Designing a minibinder against a phage peptidase

The target is a peptidase, or possibly one domain of it, from an unclassified member of the Caudoviricetes, the tailed phages. The site is largely helical, bordered by loops, and mixes hydrophobic with charged side chains.

Target sequence: MKIPKYKGNPQLVALWQNKLMRMIEEKELRFDIDINMVGGKITWCPFEPEFRPIVVISDDYLNTEFLNGVMAVLHEIGHYIDVNRYNYNPNIIFGEMGNLHFEISAWEHAFKLARKIGFNEFNTLRDDALFCLRTYYDQMSLWSKLDRNYGFKGEHPSWEEATERINQAHKQAVKAYKSALLRV

Starting binder, 72 residues with three helices: MTKVEKAVEKFVNTIYKYEHVGPEKMLEFLESFLKELEEILEETEDEEEKELTKEVIEDVKEMIERTKKEIR

A model of the two together, with the target as the first chain:
Amino acid sequence: MKIPKYKGNPQLVALWQNKLMRMIEEKELRFDIDINMVGGKITWCPFEPEFRPIVVISDDYLNTEFLNGVMAVLHEIGHYIDVNRYNYNPNIIFGEMGNLHFEISAWEHAFKLARKIGFNEFNTLRDDALFCLRTYYDQMSLWSKLDRNYGFKGEHPSWEEATERINQAHKQAVKAYKSALLRV
Amino acid sequence: MTKVEKAVEKFVNTIYKYEHVGPEKMLEFLESFLKELEEILEETEDEEEKELTKEVIEDVKEMIERTKKEIR
């Protein structure tokens, strides 16, 4: 299943984009659109603490017919939260294959950040998170055939554990959203 | 480094560079990777490398089928 066109109001996508830009500003992050990029990334310098991290995203972010750009930025800000918490661990900064825990954690943060900006397409976010995470498990399998010690040397969360963590983040976000609607 | 190892490294670096490779673009990368692997299998004389390449080909075919299901 491909990421479908957003069937709601494109002005909501623009609103979410604006709230993300304000969040990026408040966290003192830089932001750039790269027309040659597919997807997104966050860049951090572990050897220069005053380096302002930069979120770089493809020009797909500008297309308000789709949610993938908003969801990509949510994920990259999620990485920033972990990098900031764990202070200059380079494996976190680049989404290194050997640390699937932090990829899952970035998506868990993305669900919480989605709530903060009023993003409510939680099923699409769950599907995107699981698709992206599966590609890391596939890459680890390929590397494992070629180099026994490549990447992660200890235990990774299993695919089943990753799925359960994302399902719990999704459940919590949906529950919180429904509770907020009732409090009016 | 063997031809199959170079091909895997190239593929992984291509997709690892970007977090949100959608299923349509991923399929494109996977099909290109499969074609390269099939060429390596035909050219490689070493029996151990042939067997490794066959194993990688089977994994990539599974990834392709799974990715196609994500598109429909």

All structures and outcomes here are computed predictions rather than measurements. Each mutant is made from the running best, initially the starting binder, and compared with it.

1. Problem: Binder Phe33, in helix 2, only grazes target Leu142. What does Phe33Leu do? Solution: The ranking hardly moves, and the edit is not kept. Leucine makes no lasting target contact, but there was probably little to lose.

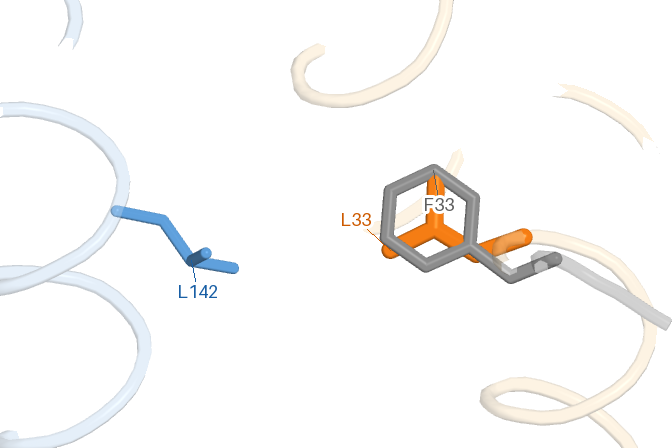
Phe33Leu is shown beside target Leu142, with the old side chain gray, the new one orange and the target blue. In every panel, a dashed line is a polar contact in that particular model; the description keeps to bonds found in a majority of the models.

2. Problem: Binder Tyr16 in helix 1 rests on target Met97, and Met63 in helix 3 on target Asp138 and Leu142. In the binder's first loop, Tyr18 meets target Val38, while His20 sits against target Ala72, Trp107 and Cys132 and hydrogen-bonds to Asp128. How do Tyr16Phe, Tyr18Asn, His20Ser and Met63Gln fare together? Solution: The mutant ranks lower and is dropped. It cannot be placed reliably on the target. Serine may be too small to fill the histidine's niche, though any of the edits could be responsible.

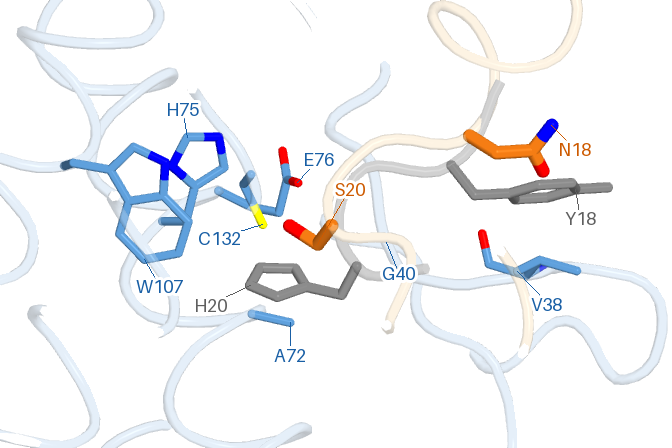
His20Ser and Tyr18Asn are shown with target residues including Val38, Ala72, Trp107 and Cys132.

3. Problem: Binder Tyr16 and His20 have the contacts just described. In helix 3, Glu70 lies against target Phe131 and Ile71 brushes target Met1 and Lys2. What follows from Tyr16Phe, His20Thr, Glu70Tyr and Ile71Val? Solution: Predicted affinity decreases, so the running best stands. No dependable binding geometry emerges. Losing His20 is again a plausible cause, but this mutant and the previous one also share Tyr16Phe.

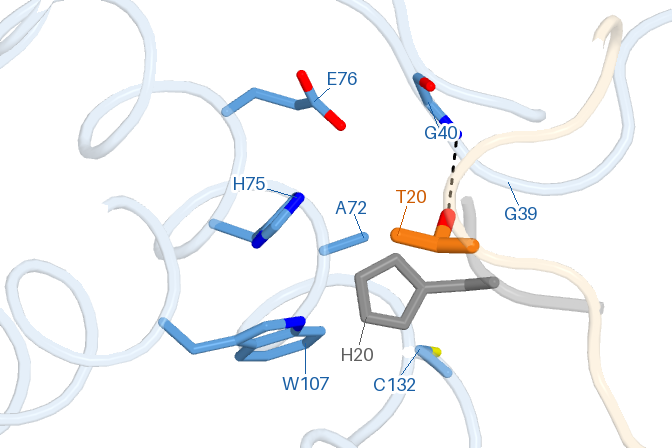
His20Thr is shown with target residues including Ala72, His75, Glu76 and Trp107.

4. Problem: Binder Tyr18 leans on target Val38. What happens with Tyr18His? Solution: Predicted affinity is essentially unchanged, and tyrosine stays. Histidine keeps the contact with Val38, suggesting that either ring can cover it.

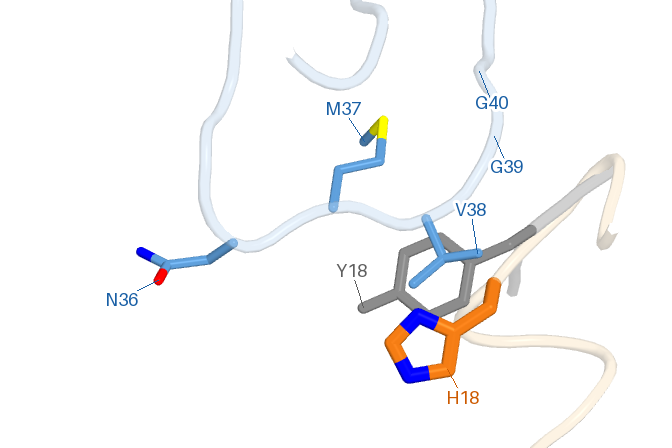
Tyr18His is shown beside target Asn36 through Gly40.

5. Problem: Binder Arg66, in helix 3, forms a salt bridge with target Asp138 while lying against the like-charged target Arg134. What does Arg66Asp do? Solution: It ranks lower and is discarded. Its placement is uncertain. Aspartate might complement Arg134, but it is short and would probably turn attraction to Asp138 into repulsion.

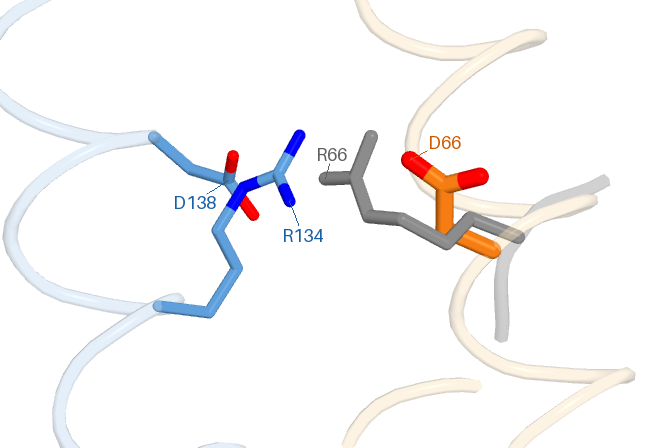
Arg66Asp is shown with target Arg134 and Asp138.

6. Problem: What about Arg66Lys, which keeps a positive charge beside target Arg134 and Asp138? Solution: Predicted affinity decreases, and arginine remains. The model settles on no trustworthy arrangement. Taken with the aspartate result, this suggests that arginine's reach and flat, hydrogen-bonding guanidinium group matter beyond its charge.

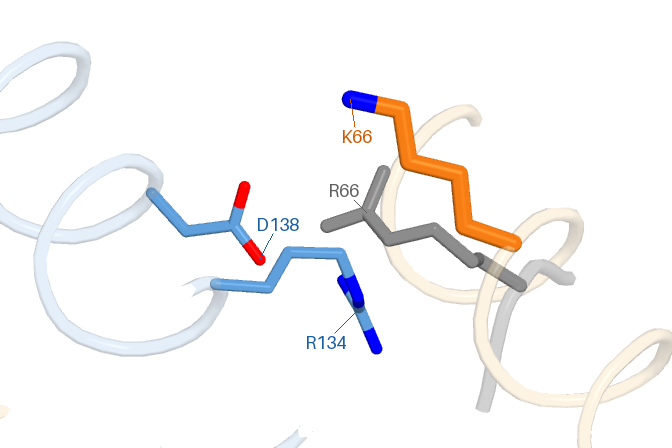
Arg66Lys is shown with target Arg134 and Asp138.

7. Problem: Binder Tyr16 contacts target Met97. How does Tyr16Lys fare? Solution: The mutant ranks about level and is not adopted. Lysine only skims target Gln139 and Phe152, so the aromatic contact with Met97 appears dispensable.

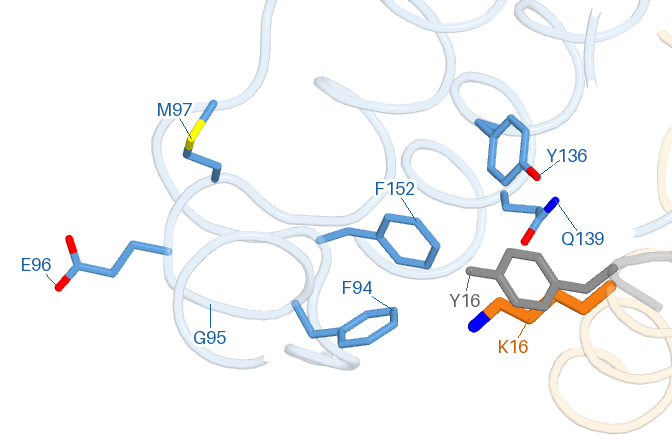
Tyr16Lys is shown with target residues including Met97, Gln139 and Phe152.

8. Problem: Binder Glu19, in the first loop, shares a backbone hydrogen bond with target Gly40 and sits near the acidic target Glu76 and Glu103. What does Glu19Thr do? Solution: It ranks far lower and is rejected. No reliable complex is predicted, so contacts cannot explain the drop. Removing the negative charge is apparently not enough, and short, beta-branched threonine may disturb the loop's shape.

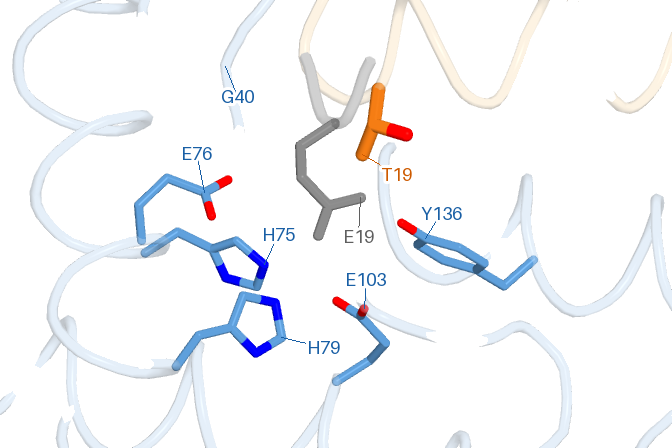
Glu19Thr is overlaid on the earlier design's pose, with target residues including Gly40, Glu76 and Glu103.

9. Problem: Binder Glu5 in helix 1 touches target Leu146, and Glu24 in helix 2 touches target Lys2. Binder Tyr16 meets target Met97, and binder Met63 meets target Asp138 and Leu142. What comes of Glu5Met, Tyr16Asp, Glu24His and Met63Leu? Solution: Predicted affinity decreases, and none is kept. Met5 reaches target Leu146 and Arg148, His24 contacts target Met1 and Lys2 with a hydrogen bond to the latter's backbone, and binder His20 settles against target Asp128. However, Asp16 only grazes target Gln139 and Tyr150, and Leu63 retains Asp138 but loses Leu142. The losses may outweigh the gains.

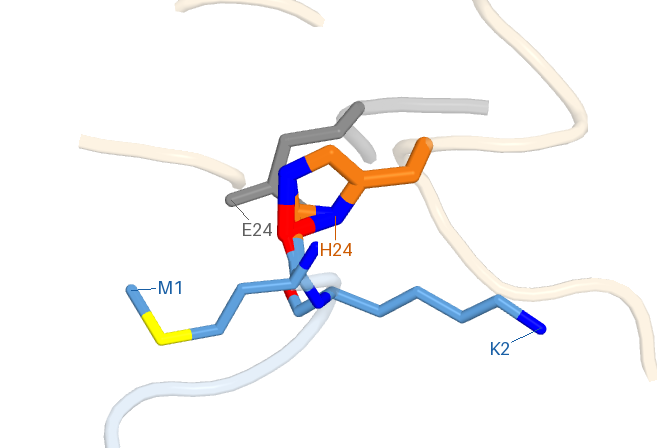
Glu24His is shown with target Met1 and Lys2.

10. Problem: Binder Asp59, in helix 3, lies against target Lys145 and forms a salt bridge with it. What does Asp59Met do? Solution: The mutant ranks higher and becomes the running best. Methionine spreads across target Ser141, Leu142 and Lys145. Binder Glu55 takes over the salt bridge, and binder Phe33 now rests on Leu142. The likely benefit is covering a hydrophobic patch while Lys145 keeps a charged partner.

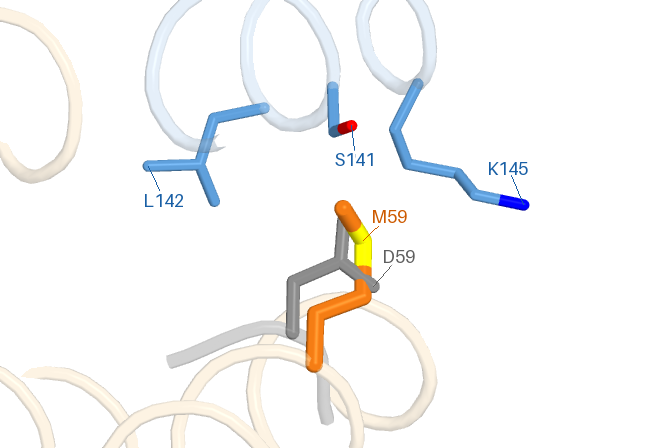
Asp59Met is shown with target Ser141, Leu142 and Lys145.

11. Problem: Binder Glu5 now pairs with target Arg148 as well as touching Leu146. In helix 3, Met63 contacts target Asp138 and Leu142, while Thr67 brushes target Phe131 and Glu70 rests on it. How do Glu5Pro, Met63Ile, Thr67Arg and Glu70Leu fare? Solution: Predicted affinity decreases sharply, and the set is dropped. The binder shifts, with Ile63, Arg67 and Leu70 all against Phe131 and Leu70 also reaching target Asp127. Pro5 keeps Leu146 without the salt bridge, binder Glu9 leaves target Trp143, and binder His20 leaves target Cys132. Proline may strain helix 1, or the helix 3 edits may pull the binder out of position.

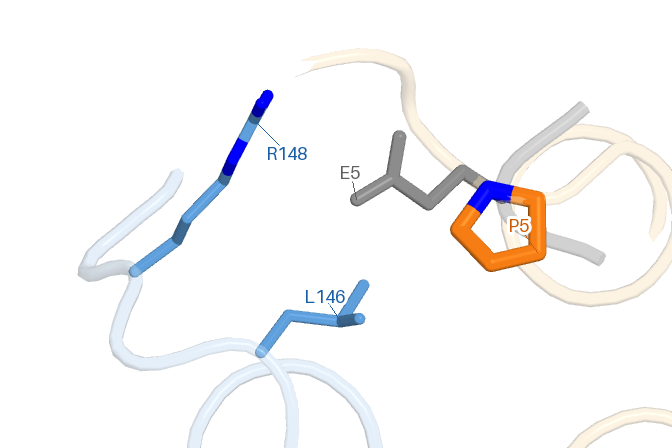
Glu5Pro is shown with target Leu146 and Arg148.

12. Problem: Binder Met26, in helix 2, sits on target Phe131 and Thr135. What happens with Met26Tyr? Solution: Predicted affinity increases, and the edit joins Asp59Met in the running best. Tyrosine keeps both contacts and adds a hydrogen bond to target Asp138. A ring tipped with a hydroxyl seems to suit this boundary between nonpolar and charged surface.

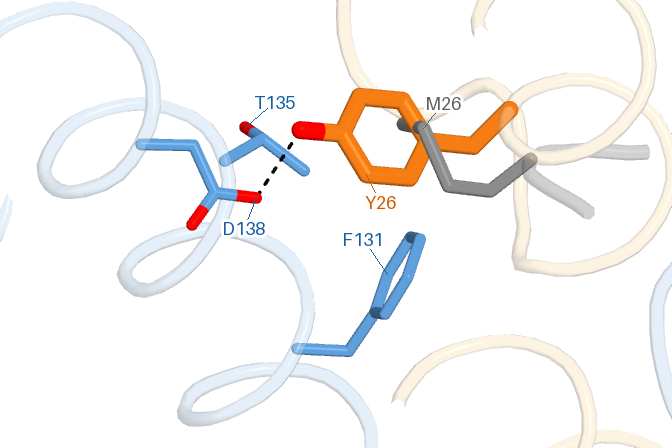
Met26Tyr is shown with target Phe131, Thr135 and Asp138.

13. Problem: Binder Met59 covers target Ser141, Leu142 and Lys145. What does Met59Leu do? Solution: The two rank about equally, and methionine stays. Leucine only lightly contacts Ser141 and Leu142. The earlier gain may therefore owe more to replacing aspartate with a nonpolar, helix-friendly residue than to methionine's exact fit.

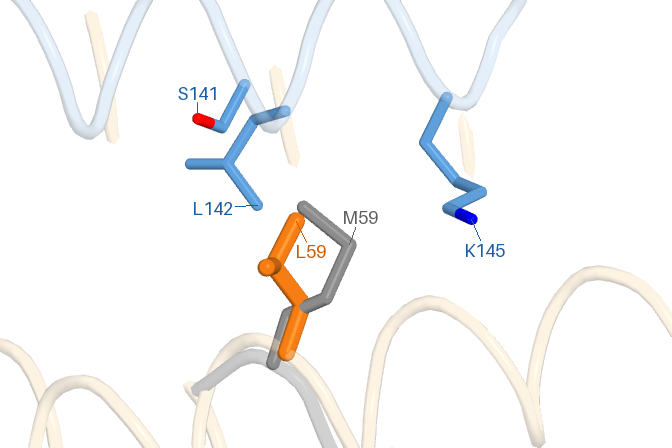
Met59Leu is shown with target Ser141, Leu142 and Lys145.

14. Problem: Binder Tyr18 still rests on target Val38. How does Tyr18His fare in the present running best? Solution: Predicted affinity holds about steady, and the edit is left out. Histidine keeps Val38, while binder Val21 loses it and binder Glu70 gains target Phe131. The rings again seem interchangeable.

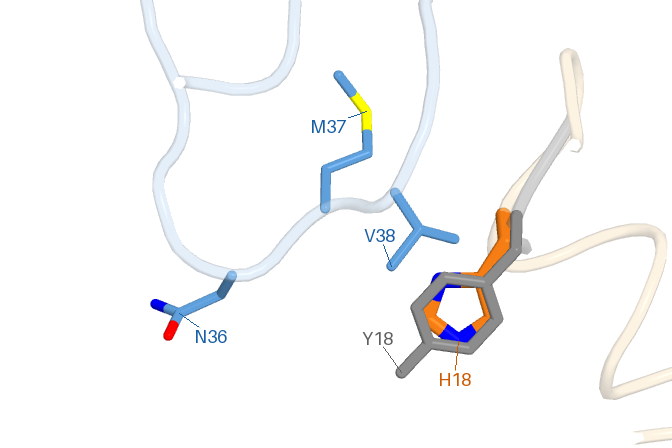
Tyr18His is shown with target Asn36, Met37 and Val38.

15. Problem: Binder Tyr16 now only skims target Asn99 and Tyr136. Binder Glu19 hydrogen-bonds to target Gly40 and Tyr136, close to Glu76 and Glu103. Binder Val21, in the same loop, touches target Val38, and Glu42 in helix 2 has no persistent target contact. What follows from Tyr16Gln, Glu19Lys, Val21Ala and Glu42Ala? Solution: This mutant ranks higher, and all four edits are kept. Lys19 forms salt bridges with Glu76 and Glu103 in place of the old hydrogen bonds, and Gln16 hydrogen-bonds to target Gln139. Ala21 grazes target Ile3 and Val38, Ala42 remains uninvolved, and binder His20 gains target Gly40 but loses Cys132. Long, flexible lysine plausibly turns repulsion into attraction, as threonine could not, although no edit is isolated here.

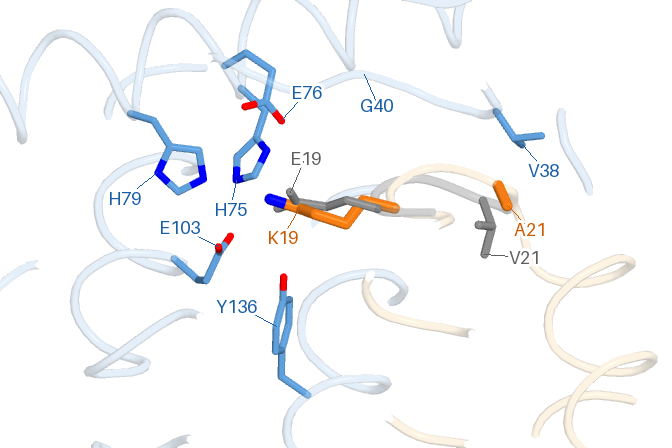
Glu19Lys and Val21Ala are shown with target residues including Val38, Glu76 and Glu103.

The overall best is mutant 15, which carries Tyr16Gln, Glu19Lys, Val21Ala, Met26Tyr, Glu42Ala and Asp59Met. It ranks far higher than the start, and its interface is predicted with confidence.

Final sequence: MTKVEKAVEKFVNTIQKYKHAGPEKYLEFLESFLKELEEILAETEDEEEKELTKEVIEMVKEMIERTKKEIR

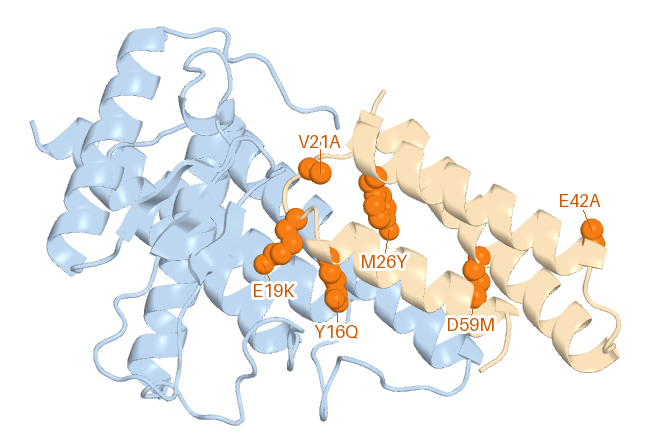
The whole final complex is shown with the target pale blue, the binder pale orange and side chains that differ from the start as orange spheres.

The predictions favor nonpolar cover for target Leu142, Trp143 and Leu146, supplied by binder Val8, Phe11, Val12, Phe33, Leu52, Met59 and Met63. Single edits support methionine or leucine at binder position 59, tyrosine at 26 to span target Phe131 and Asp138, and arginine at 66 to pair with Asp138. Combined edits suggest, less firmly, lysine at 19 facing target Glu76 and Glu103, and histidine at 20, which ends up against target Trp107 and hydrogen-bonded to His75 and Glu76. Binder positions 16, 18 and 33 tolerate the single replacements tried.

The predictions disfavor threonine at 19 and aspartate or lysine at 66. Every mutant replacing binder Glu5, His20 or Met63 also ranks lower, though always alongside other edits, so keeping those residues is the cautious choice.